A minibinder against acyl carrier protein

A helix-borne methionine, flanked by other greasy side chains and close to an acidic patch, marks this site on acyl carrier protein from Enterobacteriaceae. The binder is a helical protein of 85 residues. All structures and binding outcomes here come from computation, not from measurement.

Target: MVNREIVMDYILSCLQDLVENGVEIKPDSDLVNDLGLESIKVMDLLMMLEDRFDISIPINILLDVKTPAQLMETLLPWLENN

Starting binder: MVALARALVESFGDRGADPDLSDDEKDRLFRETRARLRAVLAAVAGEPDEARRVAEDIGILDFMYEFLKRRRARFAERARARRNN

Backbone model:
Amino acid sequence: MVNREIVMDYILSCLQDLVENGVEIKPDSDLVNDLGLESIKVMDLLMMLEDRFDISIPINILLDVKTPAQLMETLLPWLENN
Amino acid sequence: MVALARALVESFGDRGADPDLSDDEKDRLFRETRARLRAVLAAVAGEPDEARRVAEDIGILDFMYEFLKRRRARFAERARARRNN
Repeated sequence: MVNREIVMDYILSCLQDLVENGVEIKPDSDLVNDLGLESIKVMDLLMMLEDRFDISIPINILLDVKTPAQLMETLLPWLENN
Repeated sequence: MVALARALVESFGDRGADPDLSDDEKDRLFRETRARLRAVLAAVAGEPDEARRVAEDIGILDFMYEFLKRRRARFAERARARRNN
């Protein structure tokens, strides 16, 4: 069963690999403006999530997502229906 | 006009992920959608807040298309790895 903690922990773990050392990662950090991720790194994060949870992320979810918390909240309903 | 721009991006997101569309059809859909978004941007050029929001939607469209292309390439890479191993 996938839950909020599992999803959030994985997102933050992936971000530790993607974000430069010394940058603080919080659930409300802006992926681009606060964490400095380039588009290609954001795409890497999304593909890691697709692999981890065996899903194809609906692209329209991305219209309003800017933070790890928003990403988790937007994806969670899709993951719970597995 | 801003609502139209968001609707165009949403339409691309729905159709661009359609497994029944070929890669060429998806590429054409992207170009058509982008051209329509640029027309909307021109129509609201005198309204700074609206123009900014439409420009953001164009950026989102570009991101979506690049993500779909990376997913496409990733599937091809994994298929080759299986065949070669």

The binder's third helix lays Phe63 and Phe67 against the target's Met43 and Leu46, and extends arginines toward the target's Glu50 and Asp51. Its first helix meets the target's Asn60, Leu63 and Asp64. Every mutation is in the binder, and each mutant is built on and compared with the baseline, the best design so far.

1. Do alanine in place of Arg71 and glutamate in place of Arg74 reduce predicted affinity? Yes, it seems to fall sharply. These third-helix arginines form salt bridges with the target's Glu50 and Asp51, respectively, and the mutant has no reliable pose. Removing both positive charges and adding a negative one beside an acidic patch is a plausible cause.

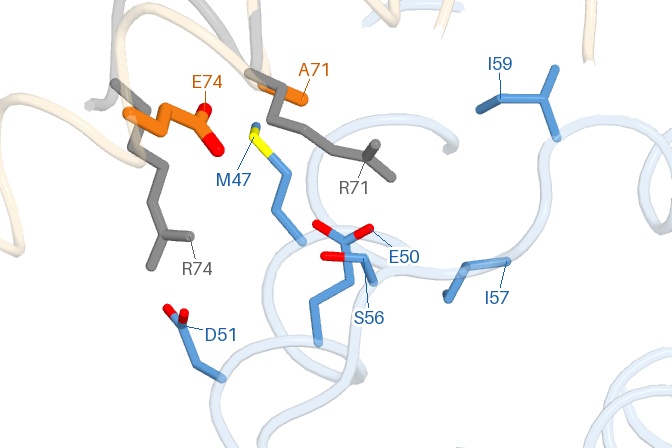
Alanine and glutamate in place of Arg71 and Arg74, laid onto the earlier pose near the target's Glu50 and Asp51, with old side chains gray, new ones orange and target residues blue. Here and below, any dashes link polar atoms that lie close in one sampled model; the text counts only contacts that most of the models share.

2. Can you say whether lysine in place of Arg78 makes the modelled binder attach better? No, it attaches about as before. Late in the third helix, arginine only grazes the target's Asp51, whereas lysine forms a salt bridge with it. The charge is unchanged, and the new contact brings no evident gain.

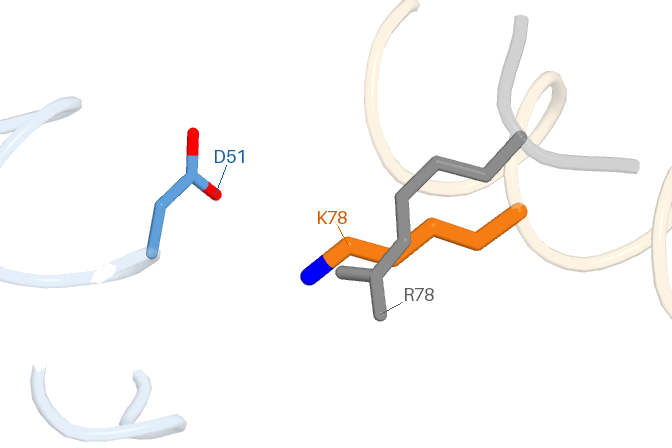
Lysine in place of Arg78 near the target's Asp51, with the old binder laid onto the new pose.

3. True or false: with arginine in place of Ala43 and histidine in place of Met64, predicted binding roughly equals the baseline's? True. Position 43, in the second helix, makes no lasting contact either way. In the third helix, histidine keeps methionine's packing against the target's Ile59 and Leu63 but not Asn60. The binder's Arg6, Val9 and Ile60 leave Leu63 at no apparent cost.

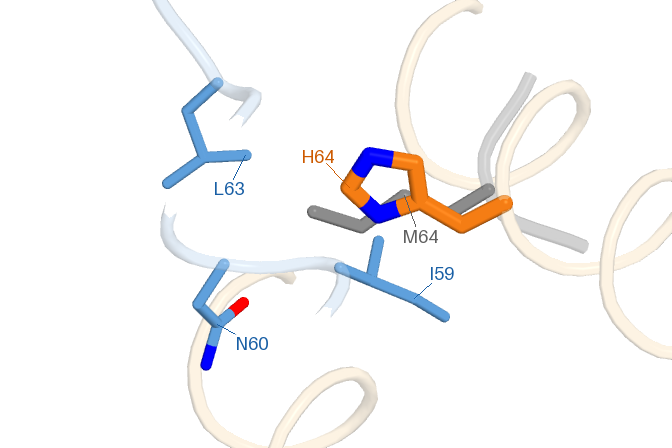
Histidine in place of Met64, with the target's Ile59, Asn60 and Leu63.

4. Does tyrosine in place of Met64 reduce computed affinity? No, it seems steady. Tyrosine still rests against the target's Ile59 and Leu63 and adds hydrogen bonds to their backbone. The binder's Val9 and Phe63 lose contact with the target's Leu63 and Leu62, respectively, so gains and losses may cancel.

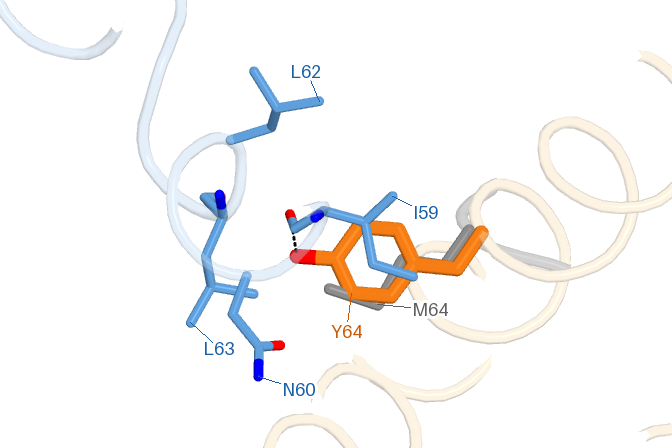
Tyrosine in place of Met64, with the target's Ile59, Asn60, Leu62 and Leu63.

5. With asparagine in place of Gly13 and leucine in place of Arg70, is the binder predicted to attach better? No, it attaches less well, with no dependable pose. Gly13, in the first helix, skims the target's Ile59 and Asn60, where a side chain might crowd the interface. Arg70, in the third, lies against the target's Ile40 and Met43, which the shorter leucine may not reach. Either could be responsible.

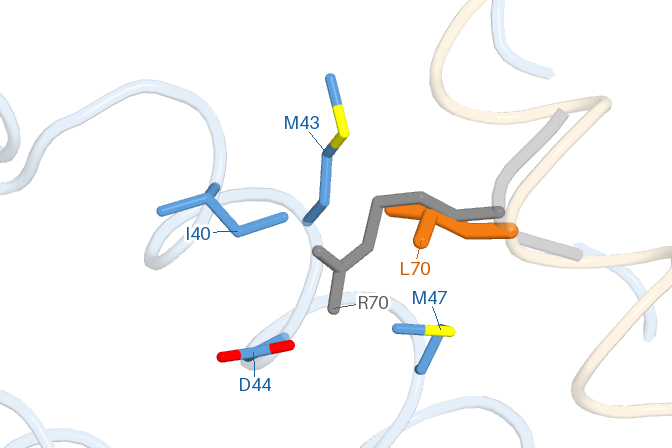
Leucine in place of Arg70, with the target's Ile40, Met43, Asp44 and Met47.

6. True or false: arginine in place of Ala73 and lysine in place of Arg78 leave modelled binding about the same? True. Neither residue at third-helix position 73 holds a contact, and lysine this time only brushes the target's Asp51, as arginine does. Extra positive charge seems to offer little without a partner.

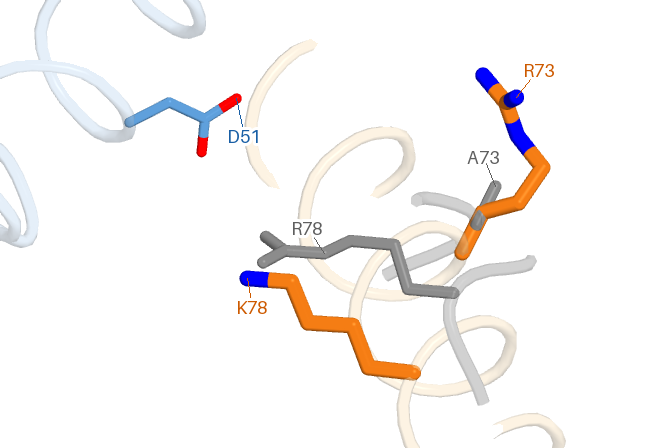
Arginine in place of Ala73 and lysine in place of Arg78, with the target's Asp51.

7. Do arginine in place of Leu68 and glutamine in place of Arg71 lower expected affinity? No, it seems to hold. Arg68, in the third helix, leans on the target's Ile59 as leucine does. Gln71 trades the salt bridge with the target's Glu50 for a hydrogen bond and keeps the bond to the Ile57 backbone, suggesting that a neutral donor can serve here. The binder's Phe63 gains contact with Ile59, while its Arg6 and Glu10 lose some contacts.

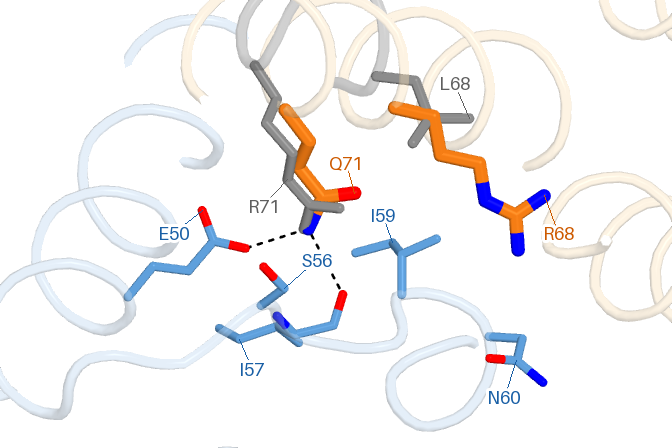
Arginine in place of Leu68 and glutamine in place of Arg71, with the target's Glu50, Ile57 and Ile59.

8. Can you say whether threonine in place of Gly13 and tyrosine in place of Arg74 improve modelled attachment? No, it weakens, and no trustworthy pose emerges. Tyrosine cannot reproduce arginine's salt bridge with the target's Asp51, and branched threonine may crowd the target's Ile59 and Asn60. Both mutants lacking Gly13 fare worse, but neither isolates that mutation.

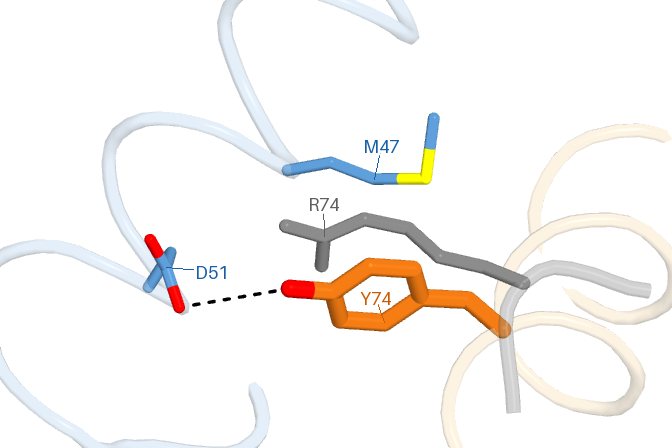
Tyrosine in place of Arg74, with the target's Met47 and Asp51.

9. True or false: with leucine in place of Met64 and phenylalanine in place of Arg74, the mutant is predicted to bind about as well as the baseline? True. Leucine keeps the packing against the target's Ile59 and Leu63, though not Asn60. Phenylalanine gives up the salt bridge but lies against the target's Met47 and Asp51. A ring is therefore tolerable at 74, which casts more suspicion on Thr13 in the previous mutant.

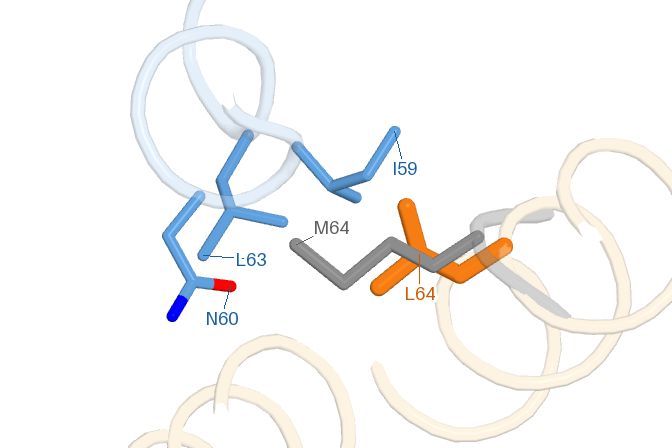
Leucine in place of Met64, with the target's Ile59, Asn60 and Leu63.

10. Do tyrosine in place of Asp57 and phenylalanine in place of Leu68 reduce predicted affinity? No, it seems to increase, and this mutant becomes the baseline. Phenylalanine, like leucine, meets the target's Ile59, and its broader face may cover it better. Third-helix position 57 makes no lasting contact, though losing a negative charge could help against an acidic target, so the credit cannot be assigned. The binder's Glu10 now also packs against the target's Asn60, while some packing on Leu62 and Leu63 disappears.

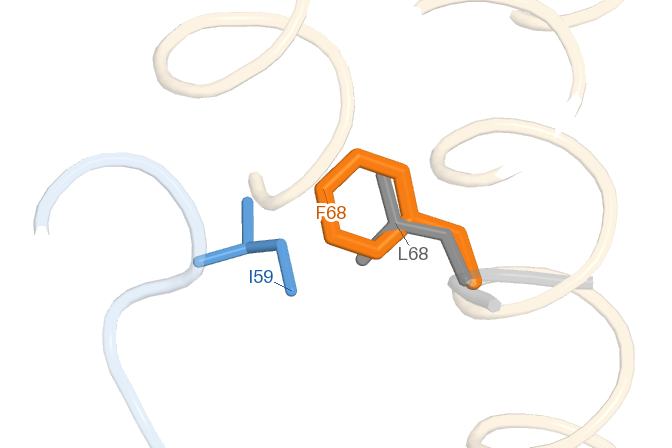
Phenylalanine in place of Leu68, with the target's Ile59.

11. With lysine in place of Met64 and arginine in place of Ala73, does the modelled binder attach better? No, it attaches far less well, and its pose is uncertain. Met64 lies against the target's Ile59 and Leu63, while Ala73 has no regular partner. Since Arg73 is tolerated in mutant 6, the likelier cause is lysine's charge among these nonpolar side chains.

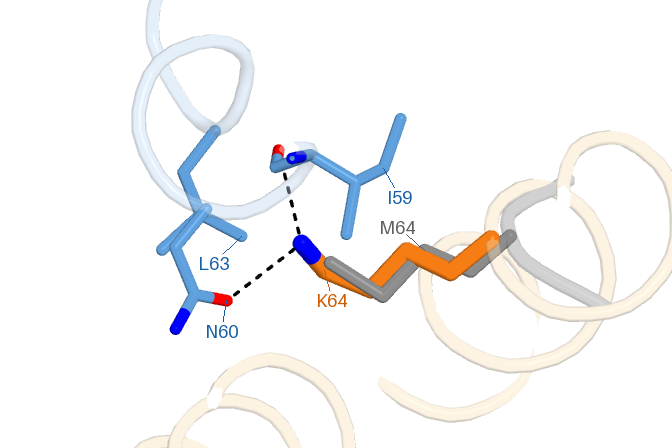
Lysine in place of Met64, with the target's Ile59, Asn60 and Leu63.

12. True or false: glutamine in place of Glu66 and tyrosine in place of Arg71 leave computed binding about equal? False; the mutant binds worse. In the third helix, Gln66 retains little of glutamate's contact with the target's Met43. Tyr71 abandons the target's Glu50 and Ile57 backbone, instead touching Met43 and Met47 and hydrogen bonding to Asp44. These new contacts, and others regained near Leu63, apparently fail to compensate.

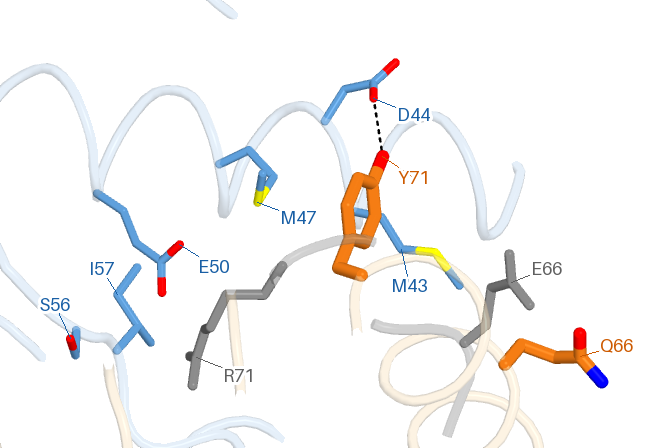
Glutamine in place of Glu66 and tyrosine in place of Arg71, with the target's Met43, Asp44, Met47, Glu50 and Ile57.

13. Does aspartate in place of Glu10 reduce expected affinity? Yes, it seems to decrease. This first-helix position keeps its backbone hydrogen bond to the target's Asn60 but stops packing against Asn60 and Leu63, and the binder's Met64 also leaves Leu63. With the charge unchanged, the missing methylene group probably matters.

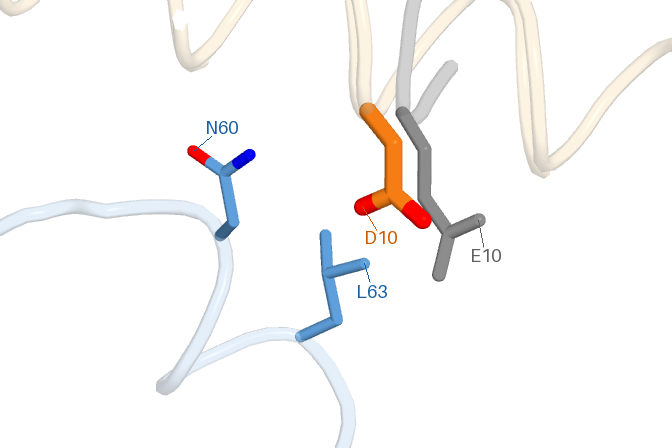
Aspartate in place of Glu10, with the target's Asn60 and Leu63.

14. Can you say whether tyrosine in place of Met64 and lysine in place of Arg78 improve predicted attachment? Yes, the mutant attaches better and becomes the baseline. Tyrosine stays on the target's Ile59 and exchanges Leu63 for packing and a hydrogen bond with Asn60. Arg78 bridges to the target's Asp51 and Asp54 in the outgoing baseline; lysine keeps only Asp51. Each mutation alone is neutral in the starting binder, so the gain may depend on their pairing or on the binder's Tyr57 and Phe68.

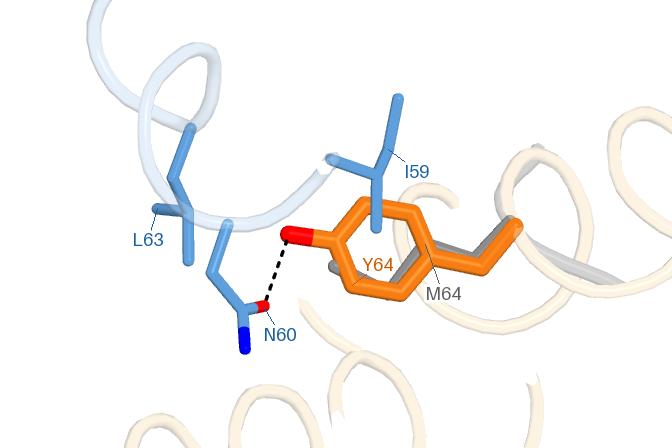
Tyrosine in place of Met64, with the target's Ile59, Asn60 and Leu63.

15. True or false: with arginine in place of Phe75, modelled binding about matches the baseline's? False; the mutant binds better and is carried forward. Phenylalanine at this third-helix position has no lasting contact. Arginine forms a salt bridge with the target's Glu50 and hydrogen bonds to Ser56 and the Ile55 backbone. Its long, charged side chain seems well suited to this acid and the neighboring loop.

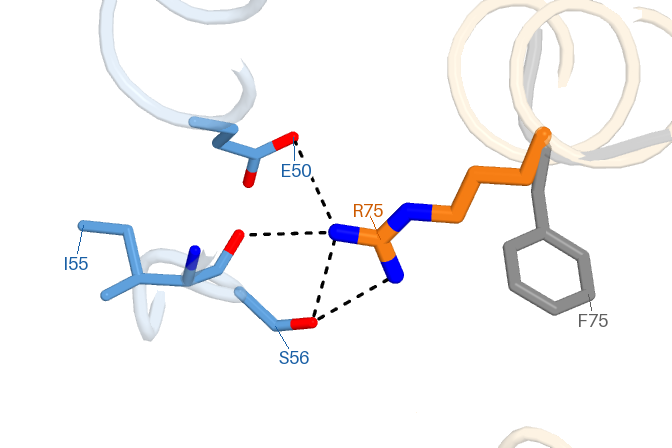
Arginine in place of Phe75, with the target's Glu50, Ile55 and Ser56.

16. Do tyrosine in place of Phe68 and phenylalanine in place of Arg71 reduce predicted affinity? Yes, it seems to drop steeply, leaving no credible pose. Phenylalanine cannot supply arginine's bonds to the target's Glu50 and Ile57 backbone, and tyrosine brings a hydroxyl near the target's Ile59. Earlier mutants point toward position 71, though neither mutation is isolated.

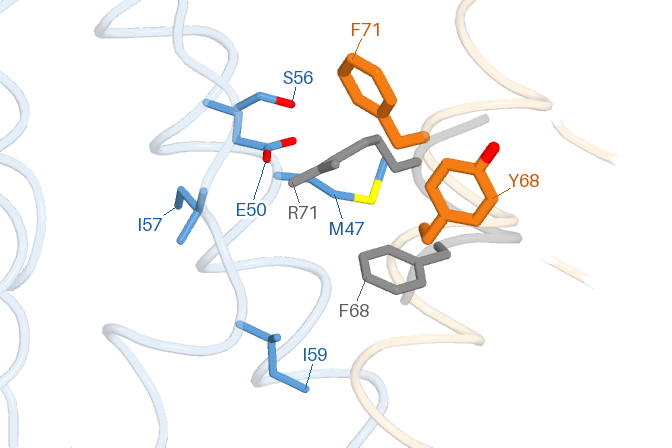
Tyrosine in place of Phe68 and phenylalanine in place of Arg71, with the target's Glu50, Ile57 and Ile59.

The best design is mutant 15, which carries Tyr57, Tyr64, Phe68, Arg75 and Lys78. It has a confidently modelled interface and is predicted to bind far better than the starting binder.

Final binder: MVALARALVESFGDRGADPDLSDDEKDRLFRETRARLRAVLAAVAGEPDEARRVAEYIGILDFYYEFFKRRRARRAEKARARRNN

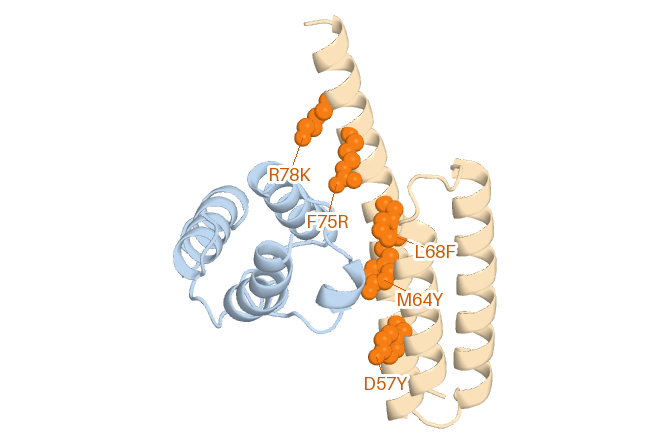
The whole final complex, with the target pale blue, the binder pale orange and side chains that differ from the start as orange spheres.

The predictions favor a binder with an aromatic center and positive charges facing the target's acids. The binder's Phe63 and Phe67, never varied here, cover the target's Met43 and Leu46, while its Phe68 and Tyr64 meet Ile59. Position 64 accepts several uncharged side chains. The target's Glu50 and adjoining loop suit arginine at binder position 75 and a flexible hydrogen bond donor, arginine or glutamine, at 71. Positions 74 and 78, facing the target's Asp51, are more forgiving. In the first helix, glutamate is favored over aspartate at 10.

The predictions also argue against lysine at binder position 64, alanine or a ring at 71, glutamate at 74, leucine at 70 and replacing Gly13, although each of these warnings rests on paired mutations.